The target is a histidine triad protein from Betaproteobacteria.

Target sequence: MSDCELCIRSTLPILWQNKTFRIVLVNNQNIRGYLRLELIDHVKEIHHLTPAIQSEMYKIINIIEQIITDIYKPEKINLASLGNKTPHLHWHIIARFMNDNFFPESIWADPVRHNKFENSIDEINQLKQQLDLNLNH

Starting nanobody (VHH), numbered sequentially along the chain: QVQLVESGGGLVQSGDSLRLSCTASGRLGDFFNVGWYRQAPGKRRELVADIITEGNIIYADSVKGRFTISRDNTKDTVYLQMNSLKPEDTAVYYCNAQDILTEKFYWGKGTQVTVSS

In silico complex, binder last:
């Protein structure tokens, strides 16, 4: 609890939250359409969750993917759940474009391009609206 | 740059109500998450309430059912209605705004709320 960054309120903007999960915007890495789904409670691994929470998690991921697809029209969506540095369950949900700075490599590779790739105000507003419309609170 | 000014604090008795106001010097709009935090003597600043959207509001467990946050974007003002106040609610209450685009936080200077037994 005390040393886990995700147990403390995120410094990243929260776009949506219920009692179990929150969705934050990652907008400081020159990547359009990058969200994190974070478990509010400190749980390390998926298999420590009840089947009901696991089911809710994948339903939310699916809805986020549909929303990102509708807003950003990406070439692909990448999903990753790491946690070596912060062993608190979270997912990276990342829109990928053929001209993004890393394609076809992951965003954790060295960039191969240096394009400016920012969310617009309209895209962020649509994210907030669609998350609120499509997800239970 | 946004400046936040809190008002409405004071000394009250247990069970009383207070309404805090926070007025911004700039436009808050929908691109700011806004909220209230508090800090009691010797404790860390803690979340009281955040507005993410009109339909998505976060409350600390200790204030749920007693406190209500709201905002009026036409006045660039955030409110905290505090009912059934308890001595443990005694703290400096801070208004907060976070710009969603830049992630930057803005804080007010705070307003003191003191609840006597």

All structures and binding outcomes here are computed predictions, and none has been checked by experiment.

The first step, E103F in the binder's CDR3, is predicted to impair binding severely. In the starting design, E103 rests against target residues P13 and N28 and forms a hydrogen bond with N28. Phenylalanine brings a bulky ring that cannot make this bond, and the mutant has no reliable placement on the target. Loss of the polar contact is a plausible cause, though there are no new contacts to inspect. The starting design remains the baseline.

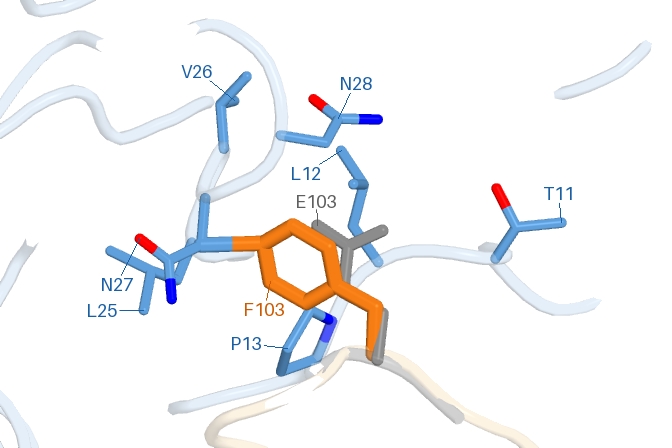
E103F beside target residues P13, N27 and N28, with the old side chain in gray, the new one in orange and the target's residues in blue. Dashes in these pictures mark polar contacts in a single prediction; the text goes by what most predictions agree on, which may be fewer bonds.

With E103L introduced, the predicted affinity of the binder for the target falls sharply. Leucine is closer to glutamate in size, yet it too has no polar group to offer the target's N28, and again the bound arrangement is uncertain. This suggests that the trouble goes beyond the bulk of a ring. The mutation is dropped.

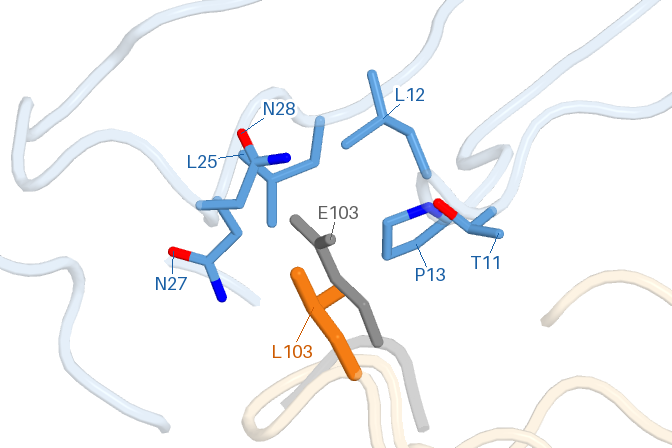
E103L with target residues P13, L25, N27 and N28.

With D30S/I100S, the binder's modelled hold on the target loosens. In CDR1, D30 bonds through its backbone to the target's K128, whereas S30 only grazes N125 and K128. In CDR3, I100 sits against the target's P13 and K128, whereas S100 hardly reaches these or the nearby L25, N27 and I124.

K128 picks up a backbone hydrogen bond from binder F31 and a contact with binder T53, but these do not make up the difference. Lost hydrophobic packing at position 100 is a reasonable explanation, although the step does not separate the two mutations. Neither is kept.

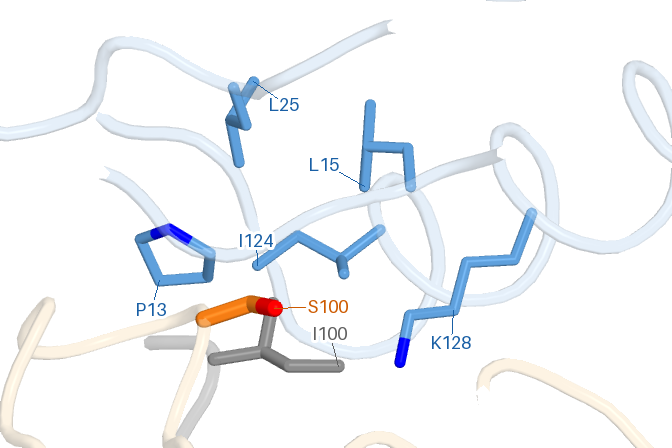
I100S among target residues P13, L15, L25, I124 and K128.

In the next step, E103Y is predicted to weaken binding greatly. Tyrosine has a hydroxyl that could in principle replace glutamate's hydrogen bond to target N28, but no trustworthy complex emerges. A polar group at the end of a large, rigid ring appears to be a poor substitute for a flexible carboxylate. The baseline keeps E103.

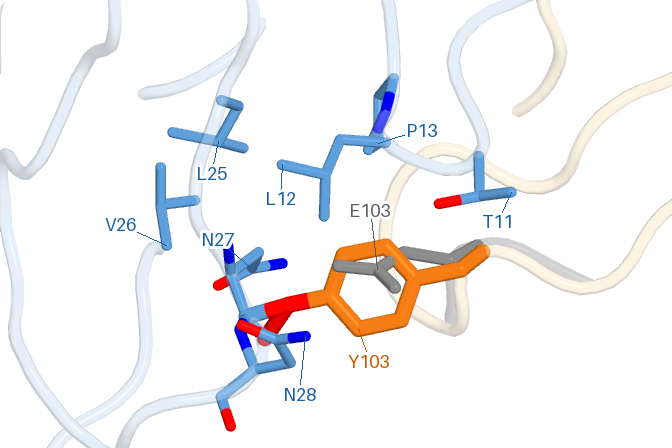
E103Y near target residues T11 to P13 and L25 to N28.

G55R, in CDR2, probably improves binding, according to the prediction. The binder's G55 has only a backbone hydrogen bond to the target's H137. Arginine gives that up and instead lies against D132, on a target helix, forming a salt bridge with it. The gain could come from this contact or simply from replacing a very flexible glycine in the loop, and this step alone cannot tell which. G55R enters the baseline.

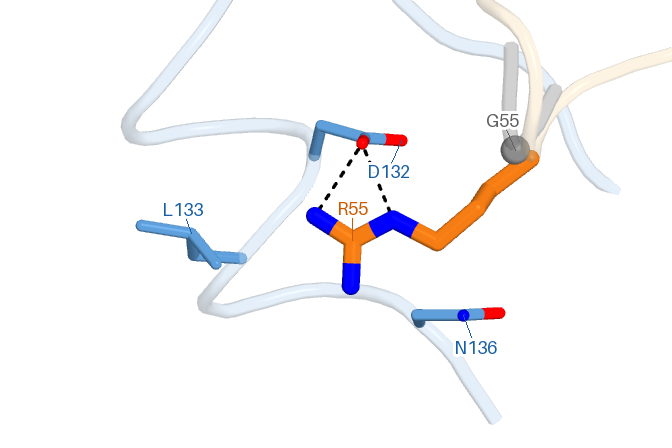
G55R with target residues D132, L133 and N136.

With N56L introduced in CDR2, the computed affinity falls. The binder's N56 forms a hydrogen bond to the backbone of Q17, in a target strand. Leucine makes contact with the target's W16, Q17 and H137 but cannot supply that bond. Nearby, binder T53 loses both its hydrogen bond and its packing with target D132.

A close approach of like charges, binder K64 and target K19, also disappears, but the lost polar contacts seem to outweigh both this relief and the new packing. N56 stays.

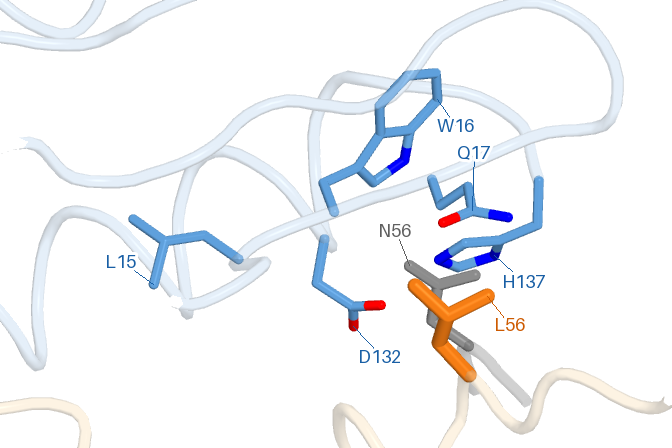
N56L with target residues W16, Q17, D132 and H137.

With N33R/R55K, the predicted hold on the target loosens considerably. In CDR1, N33 forms a hydrogen bond to the backbone of the target's I14. R33 merely leans on I14 and brings a positive charge close to the target's R9, which the starting design engages through framework residues Y37 and D50. At binder position 55, lysine keeps the charge but loses the salt bridge, making only glancing contact with target D132 and H137.

Trading a hydrogen bond for charge repulsion looks costly, but either mutation could contribute. Both are discarded.

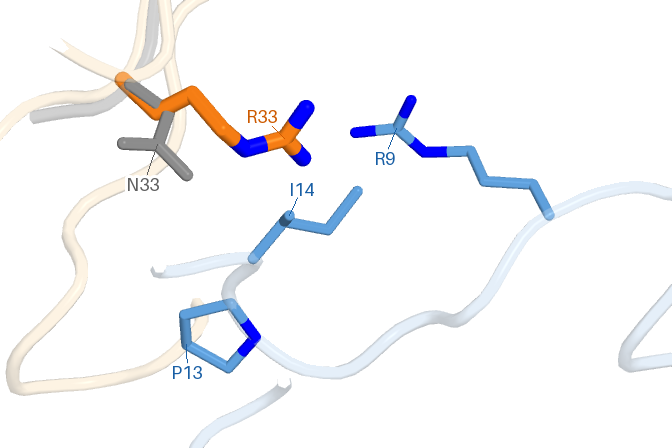
N33R with target residues R9, P13 and I14.

In the following step, F31K in CDR1 is predicted to strengthen binding. The baseline's F31 covers I121, I124 and N125 on the target helix, and K31 retains only the contact with I121. The gains lie elsewhere, around the target's K128, which now forms hydrogen bonds with binder N33 and the backbone of binder I52, and rests against binder T53.

In exchange, K128 loses its bond to the backbone of binder D30, and the salt bridge between binder R55 and target D132 opens. Binder K64 also no longer sits close to target K19. Since the mutated residue itself touches less, the benefit may come from K128 settling into a better arrangement. The baseline is now F31K/G55R.

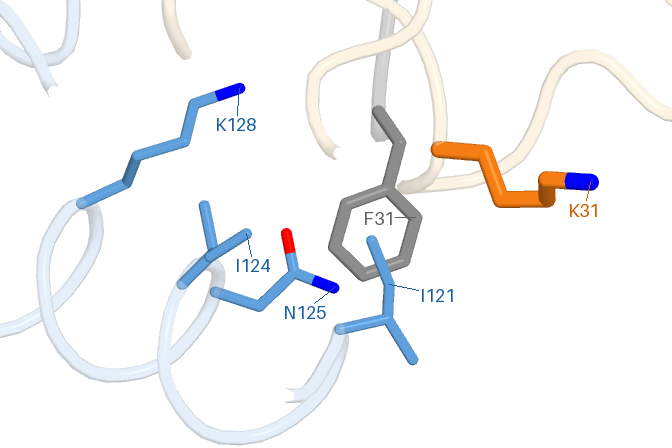
F31K beside target residues I121, I124, N125 and K128.

I100T is expected to impair binding severely. In this baseline, the binder's I100 spans the target's P13 and the helix residues I121 and I124. Threonine is branched in the same way but is shorter and polar, and it reaches only P13. New contacts from binder I52 to target W16 and from binder E103 to target N27 do not compensate. The two helix isoleucines appear to need a nonpolar partner long enough to reach them, and the mutation is not kept.

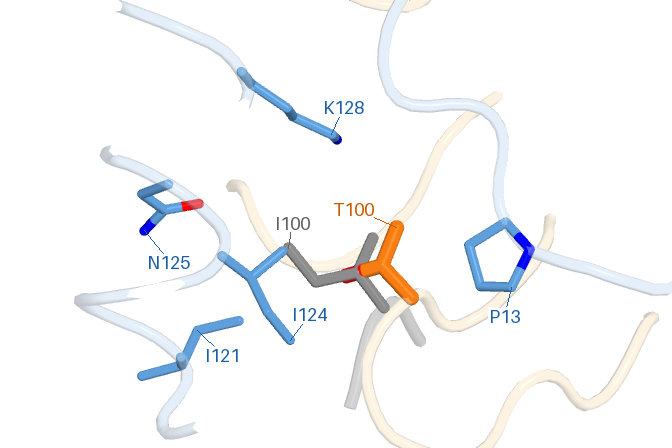
I100T with target residues P13, I121, I124 and K128.

With R55S/I100L introduced, the predicted affinity rises. The binder's R55 lies against target D132 and bonds to its backbone, while S55 scarcely meets D132 or H137. At binder position 100, leucine preserves the packing with target I121 and I124 and lets go of P13.

Both positions thus lose contacts, so the contacts alone do not explain the improvement. Leucine branches farther from the backbone than isoleucine and may fit more comfortably, but the pair does not show which mutation is responsible. Both carry forward, making the baseline F31K/G55S/I100L.

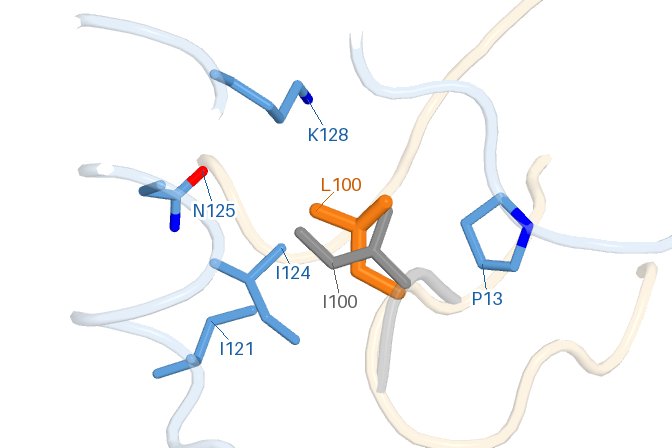
I100L with target residues P13, I121, I124 and K128.

With S55R, the binder's modelled hold is essentially unchanged. Where serine makes little contact, the restored arginine packs against target D132, bonds to its backbone and forms a salt bridge with it. These attractive-looking contacts bring no net gain, perhaps because removing water from the charges and fixing a long side chain cost as much as they return.

The result points to I100L as the useful half of the previous step. It also suggests that the earlier benefit of G55R owes something to the removal of glycine. The baseline keeps S55.

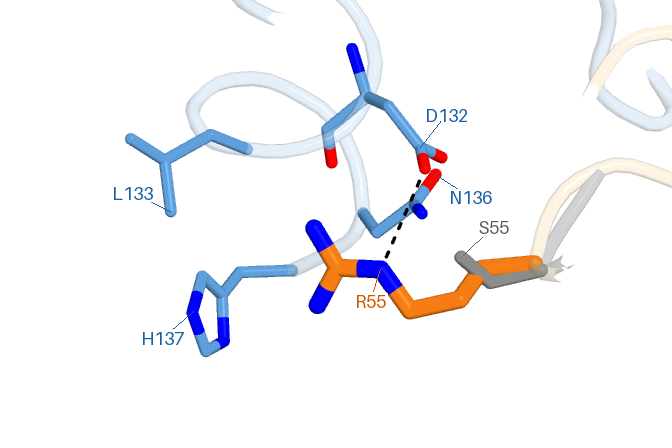
S55R with target residues D132, L133, N136 and H137.

The pair D30L/S55E is predicted to leave binding about the same. The binder's L30 does what D30 does, touching target N125 and bonding to it through the backbone, an interaction that needs no particular side chain. Binder E55, like serine, only brushes target D132 and H137, which may be why its negative charge carries no evident penalty. Binder L100 gains a contact with target K128. Unless the two mutations cancel each other, both positions are tolerant. The baseline does not change.

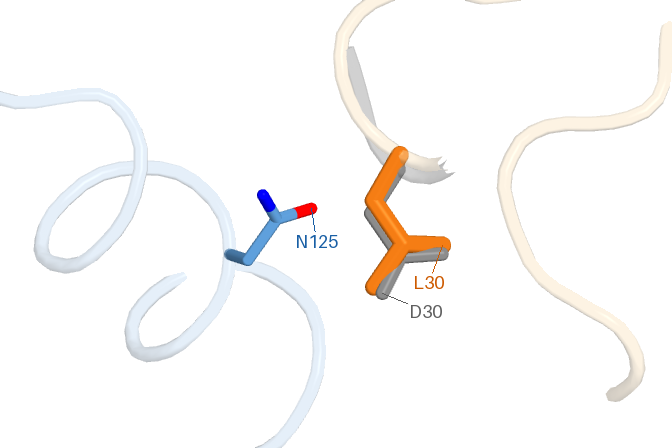
D30L beside target residue N125.

L100I probably impairs binding, going by the prediction. Isoleucine keeps leucine's contacts with target I121 and I124 and regains P13, while binder E103 adds packing with target N28. However, the backbone hydrogen bond from binder D30 to target N125 is lost.

This reversal isolates position 100 and supports leucine as the better fit, even though isoleucine touches more of the target. Branching next to the backbone may shift how the neighboring loops meet the helix. L100 stays.

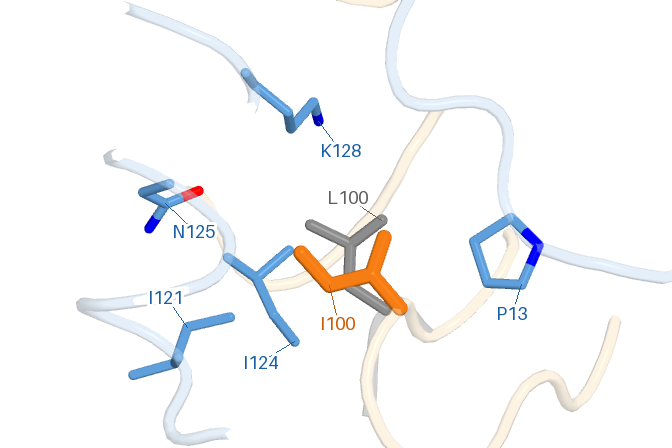
L100I with target residues P13, I121, I124 and N125.

With Q98M introduced in CDR3, the computed affinity drops steeply. The binder's Q98 rests on target P13 and forms a hydrogen bond to the backbone of T11. Methionine is similar in length and lies against the target's L12 and P13, but it has no amide with which to make the bond. Binder L101 also loses contact with target I124. As with N56L, nonpolar packing seems unable to replace a bond to the target's backbone, and the mutation is dropped.

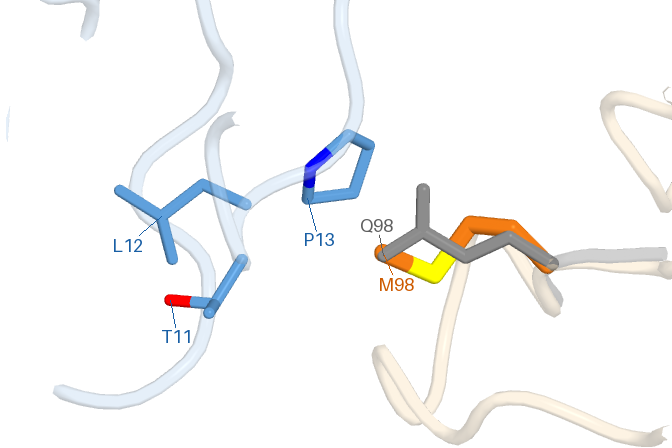
Q98M with target residues T11, L12 and P13.

With N33M, the expected hold on the target becomes much looser. In the baseline, binder N33 links two parts of the target, bonding to the backbone of I14 and to K128 on the helix. Methionine can reproduce neither bond well, and the mutant cannot be placed on the target with any certainty. Together with N33R/R55K, this suggests that the position needs a compact, neutral, polar side chain. N33 is retained.

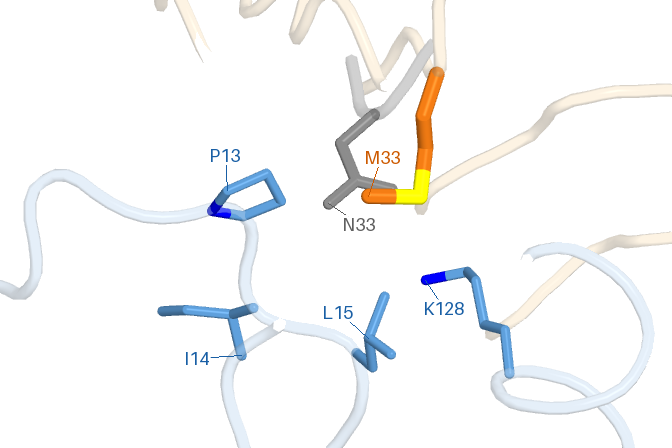
N33M with target residues P13, I14, L15 and K128.

In the next step, L100F is predicted to weaken binding substantially. Leucine touches the target's I121 and I124, whereas the ring leaves I121 and reaches P13, I14, L15, L25, I124 and K128. The backbone of F100 bonds to target N27, binder I52 gains contact with target W16, and binder E103 adds contacts with target N27 and N28.

Against this, binder Q98 loses both its bond to the backbone of target T11 and its contact with P13, and binder D30 loses its bond to target N125. The ring appears to make room for itself at the expense of more valuable interactions, a reading consistent with Q98M. The baseline keeps L100.

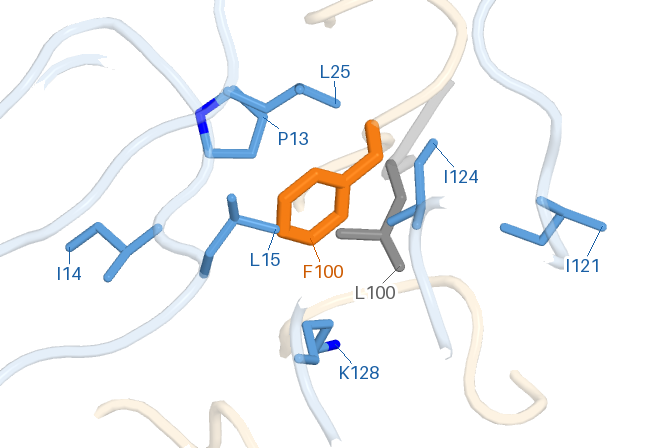
L100F among target residues P13, I14, L15, L25, I121, I124 and K128.

L100K/E103D is predicted to impair binding severely. In the baseline, binder L100 sits against target I121 and I124, while binder E103 rests on target P13 and bonds to the backbone of N27. The double mutant yields no dependable bound structure, so any explanation rests on chemistry. Lysine would put a charge against a hydrophobic patch, and aspartate may be too short to reach the N27 backbone. Their effects cannot be separated, and neither is kept.

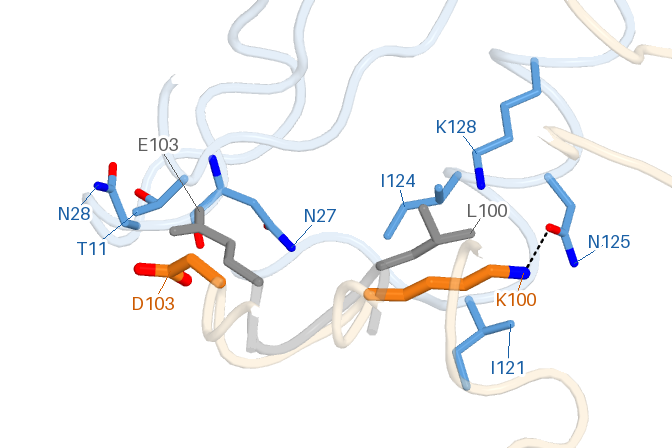
L100K/E103D with target residues N27, N28, I121, I124 and K128.

The best design overall is F31K/G55S/I100L. It has a confidently modelled interface and is predicted to bind far better than the starting nanobody.

Final sequence: QVQLVESGGGLVQSGDSLRLSCTASGRLGDKFNVGWYRQAPGKRRELVADIITESNIIYADSVKGRFTISRDNTKDTVYLQMNSLKPEDTAVYYCNAQDLLTEKFYWGKGTQVTVSS

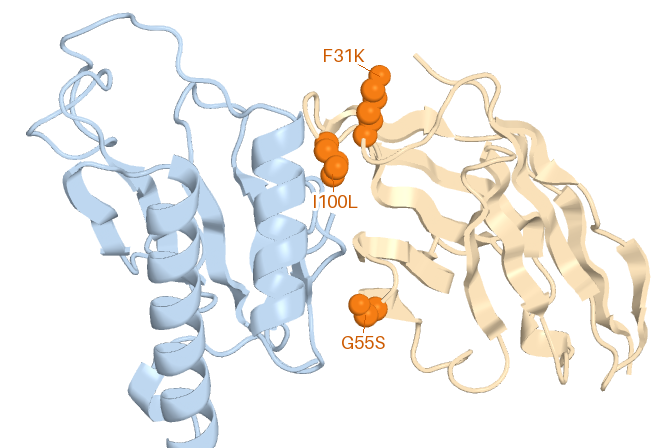
The whole final complex, with the target in pale blue, the binder in pale orange and the side chains of F31K/G55S/I100L as orange spheres.

Against this target, the predictions favor a binder whose polar side chains bond to exposed target backbone: N33 to target I14, N56 to target Q17, Q98 to target T11 and E103 to target N27. Every step that replaces one of these fares worse, including those in which the replacement adds packing. Around them, binder Y37 and D50 hold target R9, binder T53 bonds to target D132, and binder I52, I58 and F105 cover parts of the target's T11 to Q17 stretch. The value of these supporting residues is inferred from contacts alone.

At the target helix, the predictions favor medium-sized aliphatic side chains against I121 and I124, supplied by binder L100 and L101. Leucine does better than isoleucine at position 100, and both polar threonine and bulky phenylalanine do poorly there. Lysine is preferred to phenylalanine at binder position 31, possibly because it lets target K128 engage binder N33 and CDR2. Binder position 55 accepts serine or arginine about equally, and position 30 seems to contribute mainly through its backbone.

The changes to avoid, on these predictions, are hydrophobic replacements for the backbone-binding residues, a small polar or oversized side chain at binder position 100, and probably added positive charge near the target's R9. Extra contacts are worth little when they displace the hydrogen bonds that appear to position the binder.